# Side-chain swaps in a minibinder against a LytTR family protein

Our target was a LytTR family DNA-binding domain-containing protein from Spirosomataceae, possibly just one domain of it.

Here is the target: MKITNNDPEESSLCRSISVHCVNSTISLSPPDITCMEGEGNYTYIYTYSGKKYLVPKTIKNLHTHLNNDDDFIRVHKSYLINTNHIVDYTDVDRTIKMAGGKEVYISRRKSKEINRKLSNVL

And here is the starting design, an 87-residue minibinder: QRYLINEDGDPVDAKFLARQFLGAESVEEVASQSREFLQQFGIRPLAEDAADRAVERLRREHGGEGRIPEELLERYFEDLIAARQAQ

Predicted complex (target, then binder):
């Protein structure tokens, strides 16, 4: 079990993300987040359970809210991934499988830089 | 496309709002829940007659059974946003 930091005021490095759902407001802890996917002006946030949540914020705004946590890497204009939740990586197809089943793609322009970063997360 | 500004300063448009209600089958449930949902964003309630007109259009176009199509939900929220901006 990972130790999660659900008290953002106690640590400036990680903060939870509040998501307004129809019937509730929930708090997503950064360790539970596997990746984020841009959708126009909105972002889907995926968790390791496979659930996704739509928020009216950009990936850049969300990553800034997480204090630019270095565990999260922007691999594509549309994808921010949590490296702690990588299940498999295929350089040939530039695809990364995330916990919970989501697959994301590394942009062609960034592939060499990202390959170097991911090899360092041995 | 028109939008509302939530209490965090984020623009939300009809497409975003409609996507919160995908899969809904009850117009009355959408009407009730959308009012509460917009209040969570800090958006003032519409005047009752404008809200009632938007609900009546949604009910009429849906026809009463089955999943409400996303495009009808989107039109419903377009009606709400337009009415809000006219106030």
């Amino acid at each position: 079990m990972k130790i999660t930091n659900n008290d953002p005021e106690e640590s400036s490095l990680c903060r939870s993300i509040s998501v307004h759902c129809v019937n509730s407001t929930i708090s997503l802890s950064p360790p539970d987040i596997t990746c984020m996917e841009g959708e126009g002006n909105y972002t889907y946030i995926y968790t390791y359970s496979g659930k996704k949540y739509l928020v009216p914020k950009t990936i850049k705004n969300l990553h800034t809210h997480l204090n630019n946590d270095d565990d999260f890497i922007r691999v594509h204009k549309s994808y921010l991934i949590n490296t702690n939740h990588i299940v498999d990586y295929t350089d040939v197809d530039r695809t990364i499988k995330m916990a919970g089943g989501k697959e994301v793609y590394i942009s062609r322009r960034k592939s060499k830089e990202i390959n170097r970063k991911l090899s360092n997360v041995l | 496309q028109r939008y509302l500004i939530n209490e965090d300063g984020d623009p939300v448009d009809a497409k975003f709002l409609a996507r919160q209600f995908l899969g809904a089958e009850s117009v009355e449930e959408v009407a009730s829940q959308s009012r509460e949902f917009l209040q969570q964003f800090g958006i003032r309630p519409l005047a009752e007659d404008a809200a009632d007109r938007a609900v009546e259009r949604l009910r009429r176009e849906h026809g009463g059974e089955g999943r409400i199509p996303e495009e009808l939900l989107e039109r419903y929220f377009e009606d709400l946003i337009a009415a809000r901006q006219a106030q």

The site on the target spanned strands and loops: the stretch from His20 to Thr25, then Glu39, Tyr42 and Tyr44, and the run from Leu54 to Lys57. Every structure and binding outcome you will meet was predicted by computation, and none was measured. Each trial began from the current lead, meaning the best design up to that point.

## Trial 1: F16K

F16K was predicted to lower affinity sharply. Phe16, in the binder's first helix, had rested against the target's Tyr42, Leu54, Val55 and Pro56. With lysine, no reliable bound arrangement emerged. Presumably a flexible, charged chain was a poor substitute for a ring on that greasy patch.

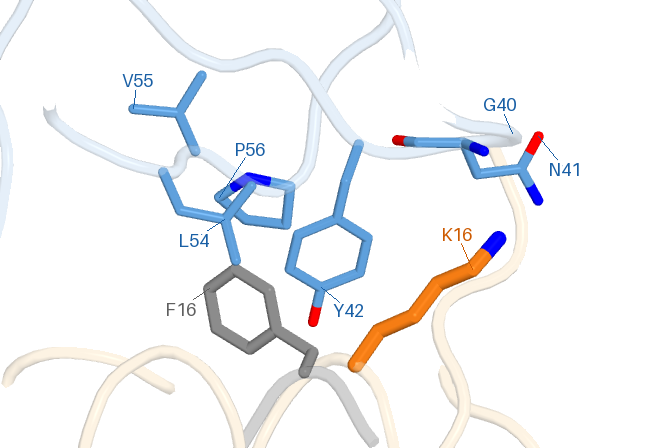
F16K by the target's Tyr42, Leu54, Val55 and Pro56, with the old side chain gray, the new one orange and target residues blue. The close-ups each come from a single predicted structure, whose polar contacts are dashed; the text goes by what most predictions agree on, which may be fewer bonds.

## Trial 2: D8G+D13V

With D8G+D13V, affinity was expected to fall steeply. Both were binder loop positions: Asp8 had no lasting partner, while Asp13 hydrogen-bonded to the target's Tyr42. The variant could not be placed with confidence. Valine's side chain cannot make that bond, and glycine may have loosened its loop, so either swap could have been responsible.

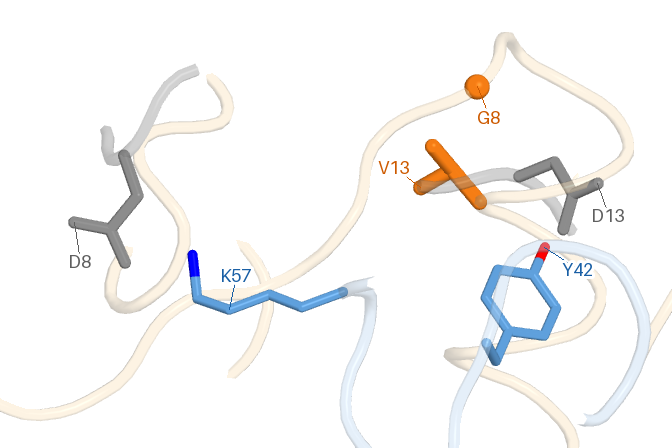
D8G+D13V laid onto the earlier design's pose, near the target's Tyr42 and Lys57.

## Trial 3: R19Q+Q40M

Relative to the current lead, R19Q+Q40M made the modelled interaction much weaker. Arg19, in the binder's first helix, had formed a salt bridge with the target's Glu39 and leaned on Leu54; glutamine instead hydrogen-bonded to Tyr44. In the second helix, Met40 settled against the target's His20, where glutamine had only grazed the surface. The lost charge pair was a plausible cause, though not an isolated one.

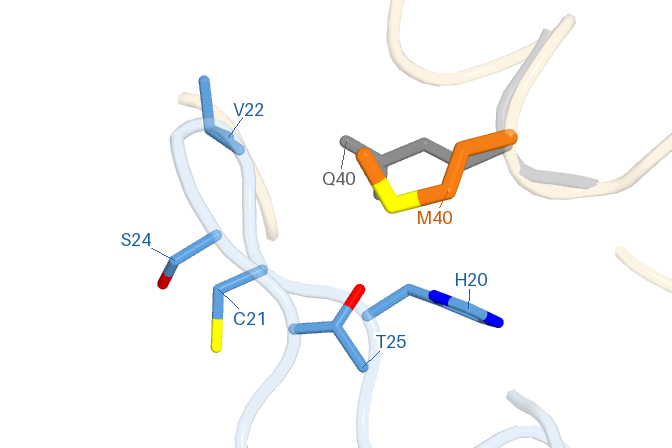
Q40M beside the target's His20, Cys21, Val22, Ser24 and Thr25.

## Trial 4: V12L+F37Y

V12L+F37Y yielded a binder predicted to grip more firmly. Leu12, in the binder's second strand, kept valine's contact with the target's Pro56. In the second helix, Phe37 had covered the target's His20, Cys21 and Val22; tyrosine kept the first two and hydrogen-bonded to the His20 backbone. The binder's Pro11 and Asp13 also gained backbone bonds to the target's Tyr42. The new hydroxyl, the larger leucine or both may have helped, and both swaps were carried forward.

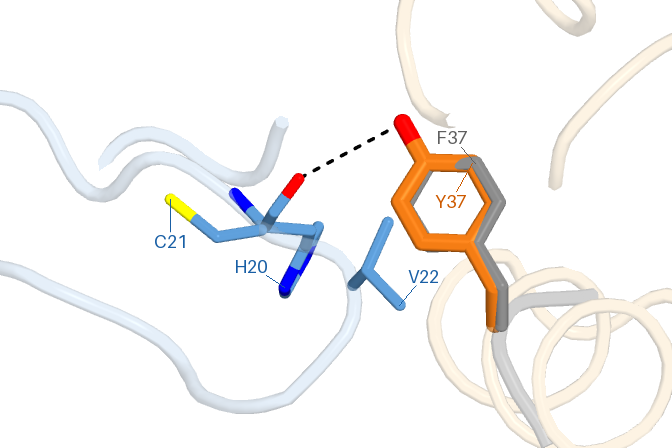
F37Y beside the target's His20, Cys21 and Val22.

## Trial 5: D13R

The computed interface for D13R was likely worse than the current lead's. The binder's loop residue Asp13 had lain against the target's Tyr42, bonding through both side chain and backbone. Arginine kept only the backbone bond, which suggested that the short carboxylate fitted this spot better.

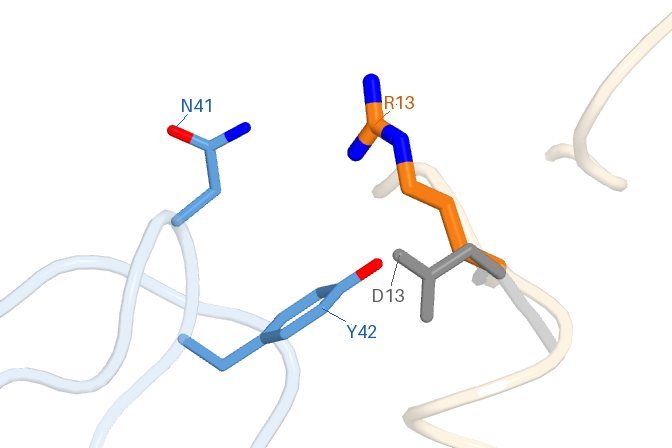
D13R near the target's Asn41 and Tyr42.

## Trial 6: Q20M+Q33N

Q20M+Q33N was predicted to roughly preserve affinity. In the binder's first helix, Met20 traded a hydrogen bond to the target's Leu54 backbone for nonpolar contact with that residue. In the second, Asn33 still touched the target's Val22 but lost glutamine's bond to Asn23. Elsewhere, a bond to the target's His20 appeared and backbone bonds to Tyr42 vanished. Gains and losses perhaps cancelled, and neither swap was kept.

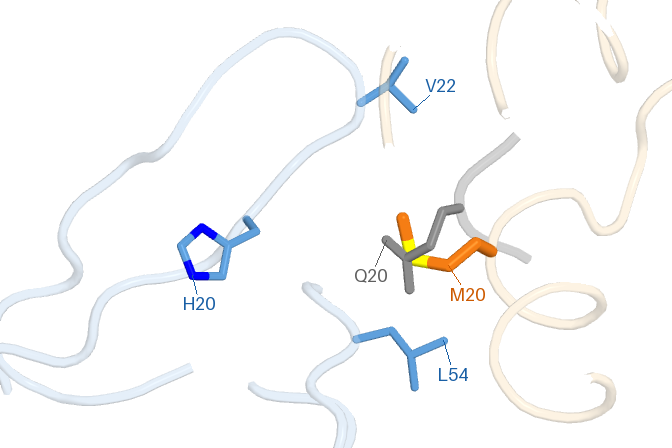
Q20M near the target's His20, Val22 and Leu54.

## Trial 7: F41Q

Compared with the current lead, F41Q strengthened the predicted interaction. Both side chains reached the target's His20 from the binder's second helix. Meanwhile, backbone bonding to the target's Tyr42 passed from the binder's Pro11 and Asp13 to Phe16. An amide may have suited the polar histidine better, although the contacts did not settle that. F41Q joined V12L and F37Y in the current lead.

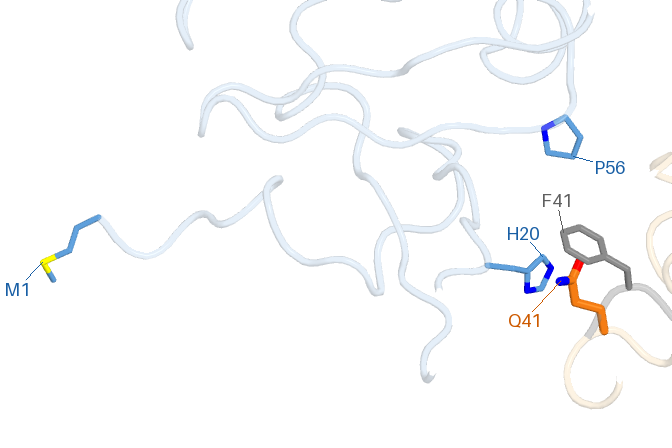
F41Q with the target's Met1, His20 and Pro56.

## Trial 8: P11V+F16P

P11V+F16P gave a binder expected to hold on far less firmly. Pro11, in the binder's second strand, had only brushed the target's Pro56, whereas Phe16 covered Tyr42 and Leu54 through Pro56. No trustworthy complex emerged. Proline removed the ring and may have distorted the helix, though valine's share remained unknown.

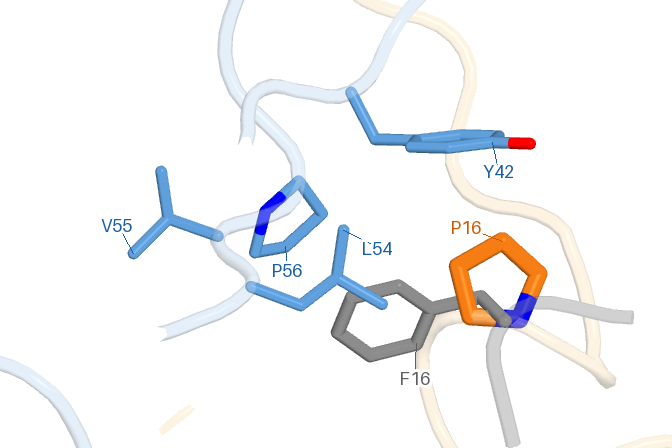
F16P by the target's Tyr42, Leu54, Val55 and Pro56.

## Trial 9: E36T+Q40Y

For E36T+Q40Y, the modelled interface was probably poorer than the current lead's. Both swaps lay in the binder's second helix, where position 36 made no stable target contact before or after. Gln40 had hydrogen-bonded to the target's Thr25, but tyrosine merely skimmed His20 and Val22. Losing that bond, along with the binder's Phe16 backbone bond, may have been the cost.

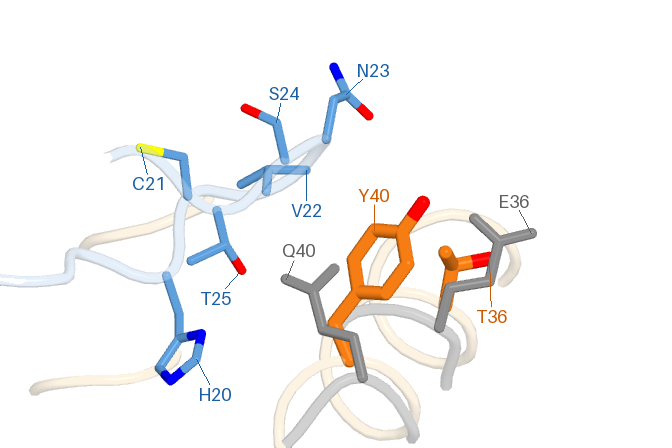
E36T+Q40Y alongside the target's stretch from His20 to Thr25.

## Trial 10: Q20L

Q20L came out as affinity-lowering in the prediction. Gln20, in the binder's first helix, now made only glancing contacts, and leucine nestled against the target's Leu54. But the binder's Asp13 and Phe16 both lost hydrogen bonds to the target's Tyr42. A local gain was apparently outweighed by losses nearby.

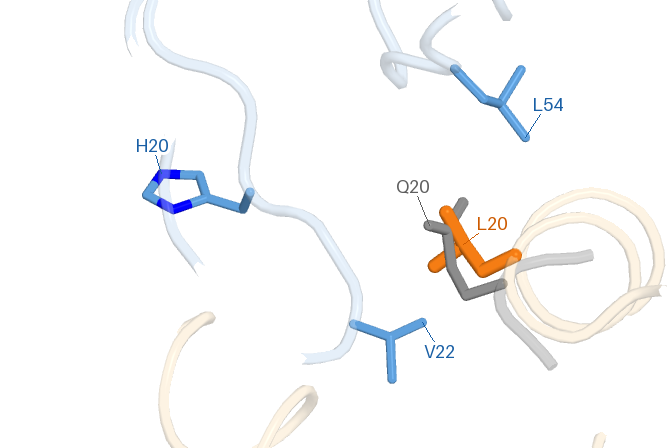
Q20L near the target's His20, Val22 and Leu54.

## Trial 11: F16K

When F16K was tried on the updated lead, affinity was again expected to plunge. The binder lost its ring on the target's Tyr42, Leu54, Val55 and Pro56, and no dependable placement remained. Evidently the swaps carried forward could not compensate.

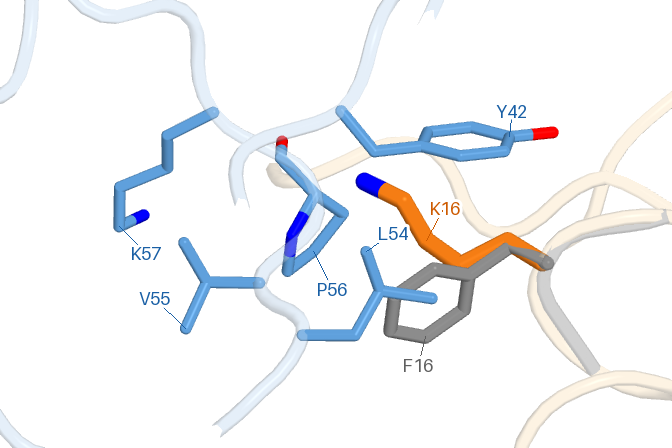
F16K laid onto the earlier design's pose, by the target's Tyr42 and Leu54 through Lys57.

## Trial 12: L72Y

Against the current lead, L72Y left the computed interaction about as strong. Position 72, in the binder's fourth helix, had no persistent target contact with either side chain, which probably explained the indifference. Leucine stayed.

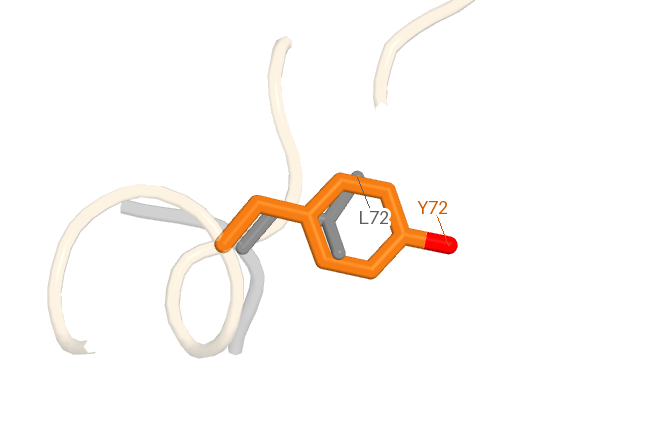
L72Y, with no target residue close enough to be drawn.

## Trial 13: D10V+K15Y

D10V+K15Y produced a much looser predicted grip. In the binder's second strand, Val10 still met the target's Pro56 but gave up aspartate's salt bridge to Lys57. In the first helix, Lys15 had scarcely reached the target's Tyr42; tyrosine bonded to Glu39 and touched Leu54. The binder shifted, losing its Arg19 salt bridge and the hydrogen bonds from Phe16 and Tyr37. Either swap could have set this off.

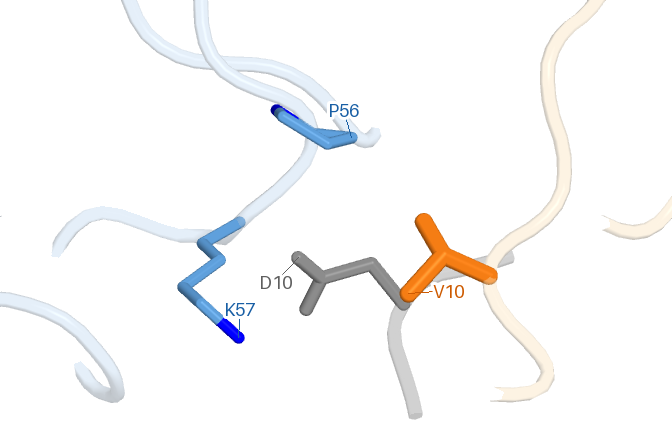
D10V beside the target's Pro56 and Lys57.

## Trial 14: P11N

The predicted interface for P11N was likely on a par with the current lead's. Proline and asparagine alike only grazed the target's Pro56 from the binder's second strand, so this side chain seemed to contribute little. The swap was not adopted.

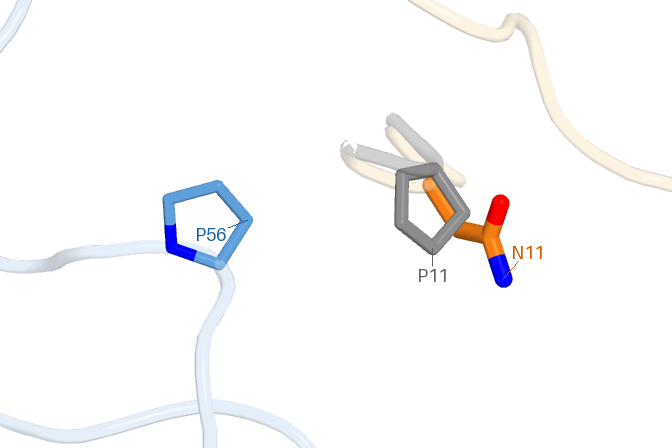
P11N near the target's Pro56.

## Trial 15: F21L+Y37R

F21L+Y37R was computed to cut affinity severely. Phe21, in the binder's first helix, had pressed on the target's Val22, and leucine lost that contact. The binder's Arg37 still touched Val22, but gave up tyrosine's hold on the target's His20 and Cys21, hydrogen bond included. New contacts elsewhere apparently could not replace one or both rings.

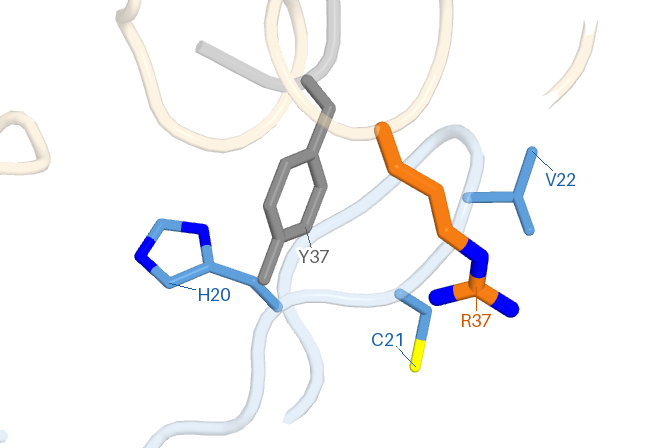
Y37R beside the target's His20, Cys21 and Val22.

## Trial 16: F16M+Q41E

With F16M+Q41E, affinity was expected to drop a long way. The binder's Met16 touched the same target residues as phenylalanine, without the backbone bond to Tyr42. Its Glu41 stayed on the target's His20 and added a hydrogen bond, while its Tyr37 lost one there. Polar contacts also appeared elsewhere, so the contacts alone did not explain so large a fall.

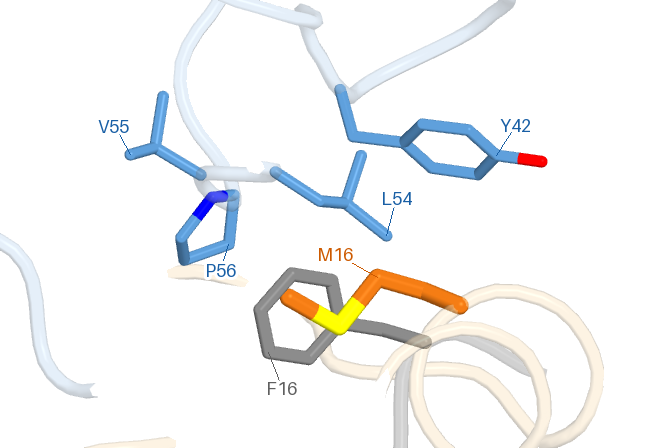
F16M by the target's Tyr42, Leu54, Val55 and Pro56.

## Trial 17: N6Q

Relative to the current lead, N6Q made the predicted interaction far weaker. Asn6, in the binder's first strand, had lightly touched the target's His20; glutamine brushed Pro56 instead. The binder moved, and its Asp10, Phe16 and Arg19 each lost an interaction. Perhaps the extra methylene disturbed the local structure that positioned them.

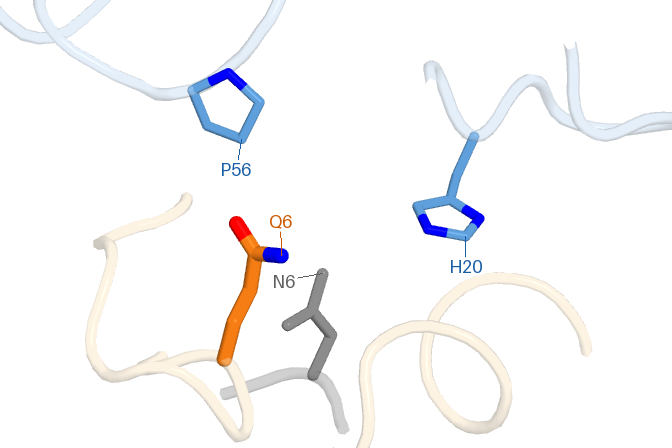
N6Q with the target's His20 and Pro56.

## The final design: V12L+F37Y+F41Q

The best design overall carried V12L+F37Y+F41Q. It was predicted to bind far better than the start, with a confidently modelled interface.

Here is its sequence: QRYLINEDGDPLDAKFLARQFLGAESVEEVASQSREYLQQQGIRPLAEDAADRAVERLRREHGGEGRIPEELLERYFEDLIAARQAQ

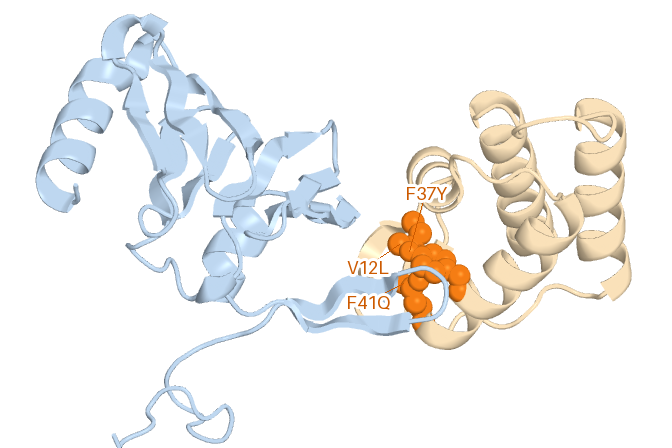
The whole final complex, with the target pale blue, the binder pale orange and the side chains changed by V12L+F37Y+F41Q as orange spheres.

So what did this target want? The predictions favored an aromatic ring at binder position 16, over the target's Tyr42, Leu54, Val55 and Pro56, with the binder's Leu12 alongside. Around that patch they favored complementary charges, Asp10 facing the target's Lys57 and Arg19 facing its Glu39, plus a short hydrogen-bonding Asp13 at the target's Tyr42. Along the target's His20 to Thr25 stretch, they favored aromatic Phe21 and Tyr37 and neutral, polar Gln40 and Gln41 on the binder. Of these preferences, only those at 13, 16 and 41 were tested by single swaps.

The predictions argued against lysine at 16, arginine at 13, leucine at 20 and glutamine at 6, and against paired swaps that removed the salt bridges or the rings at 16, 21 and 37. Above all, they favored keeping the existing network intact over adding a contact at its expense.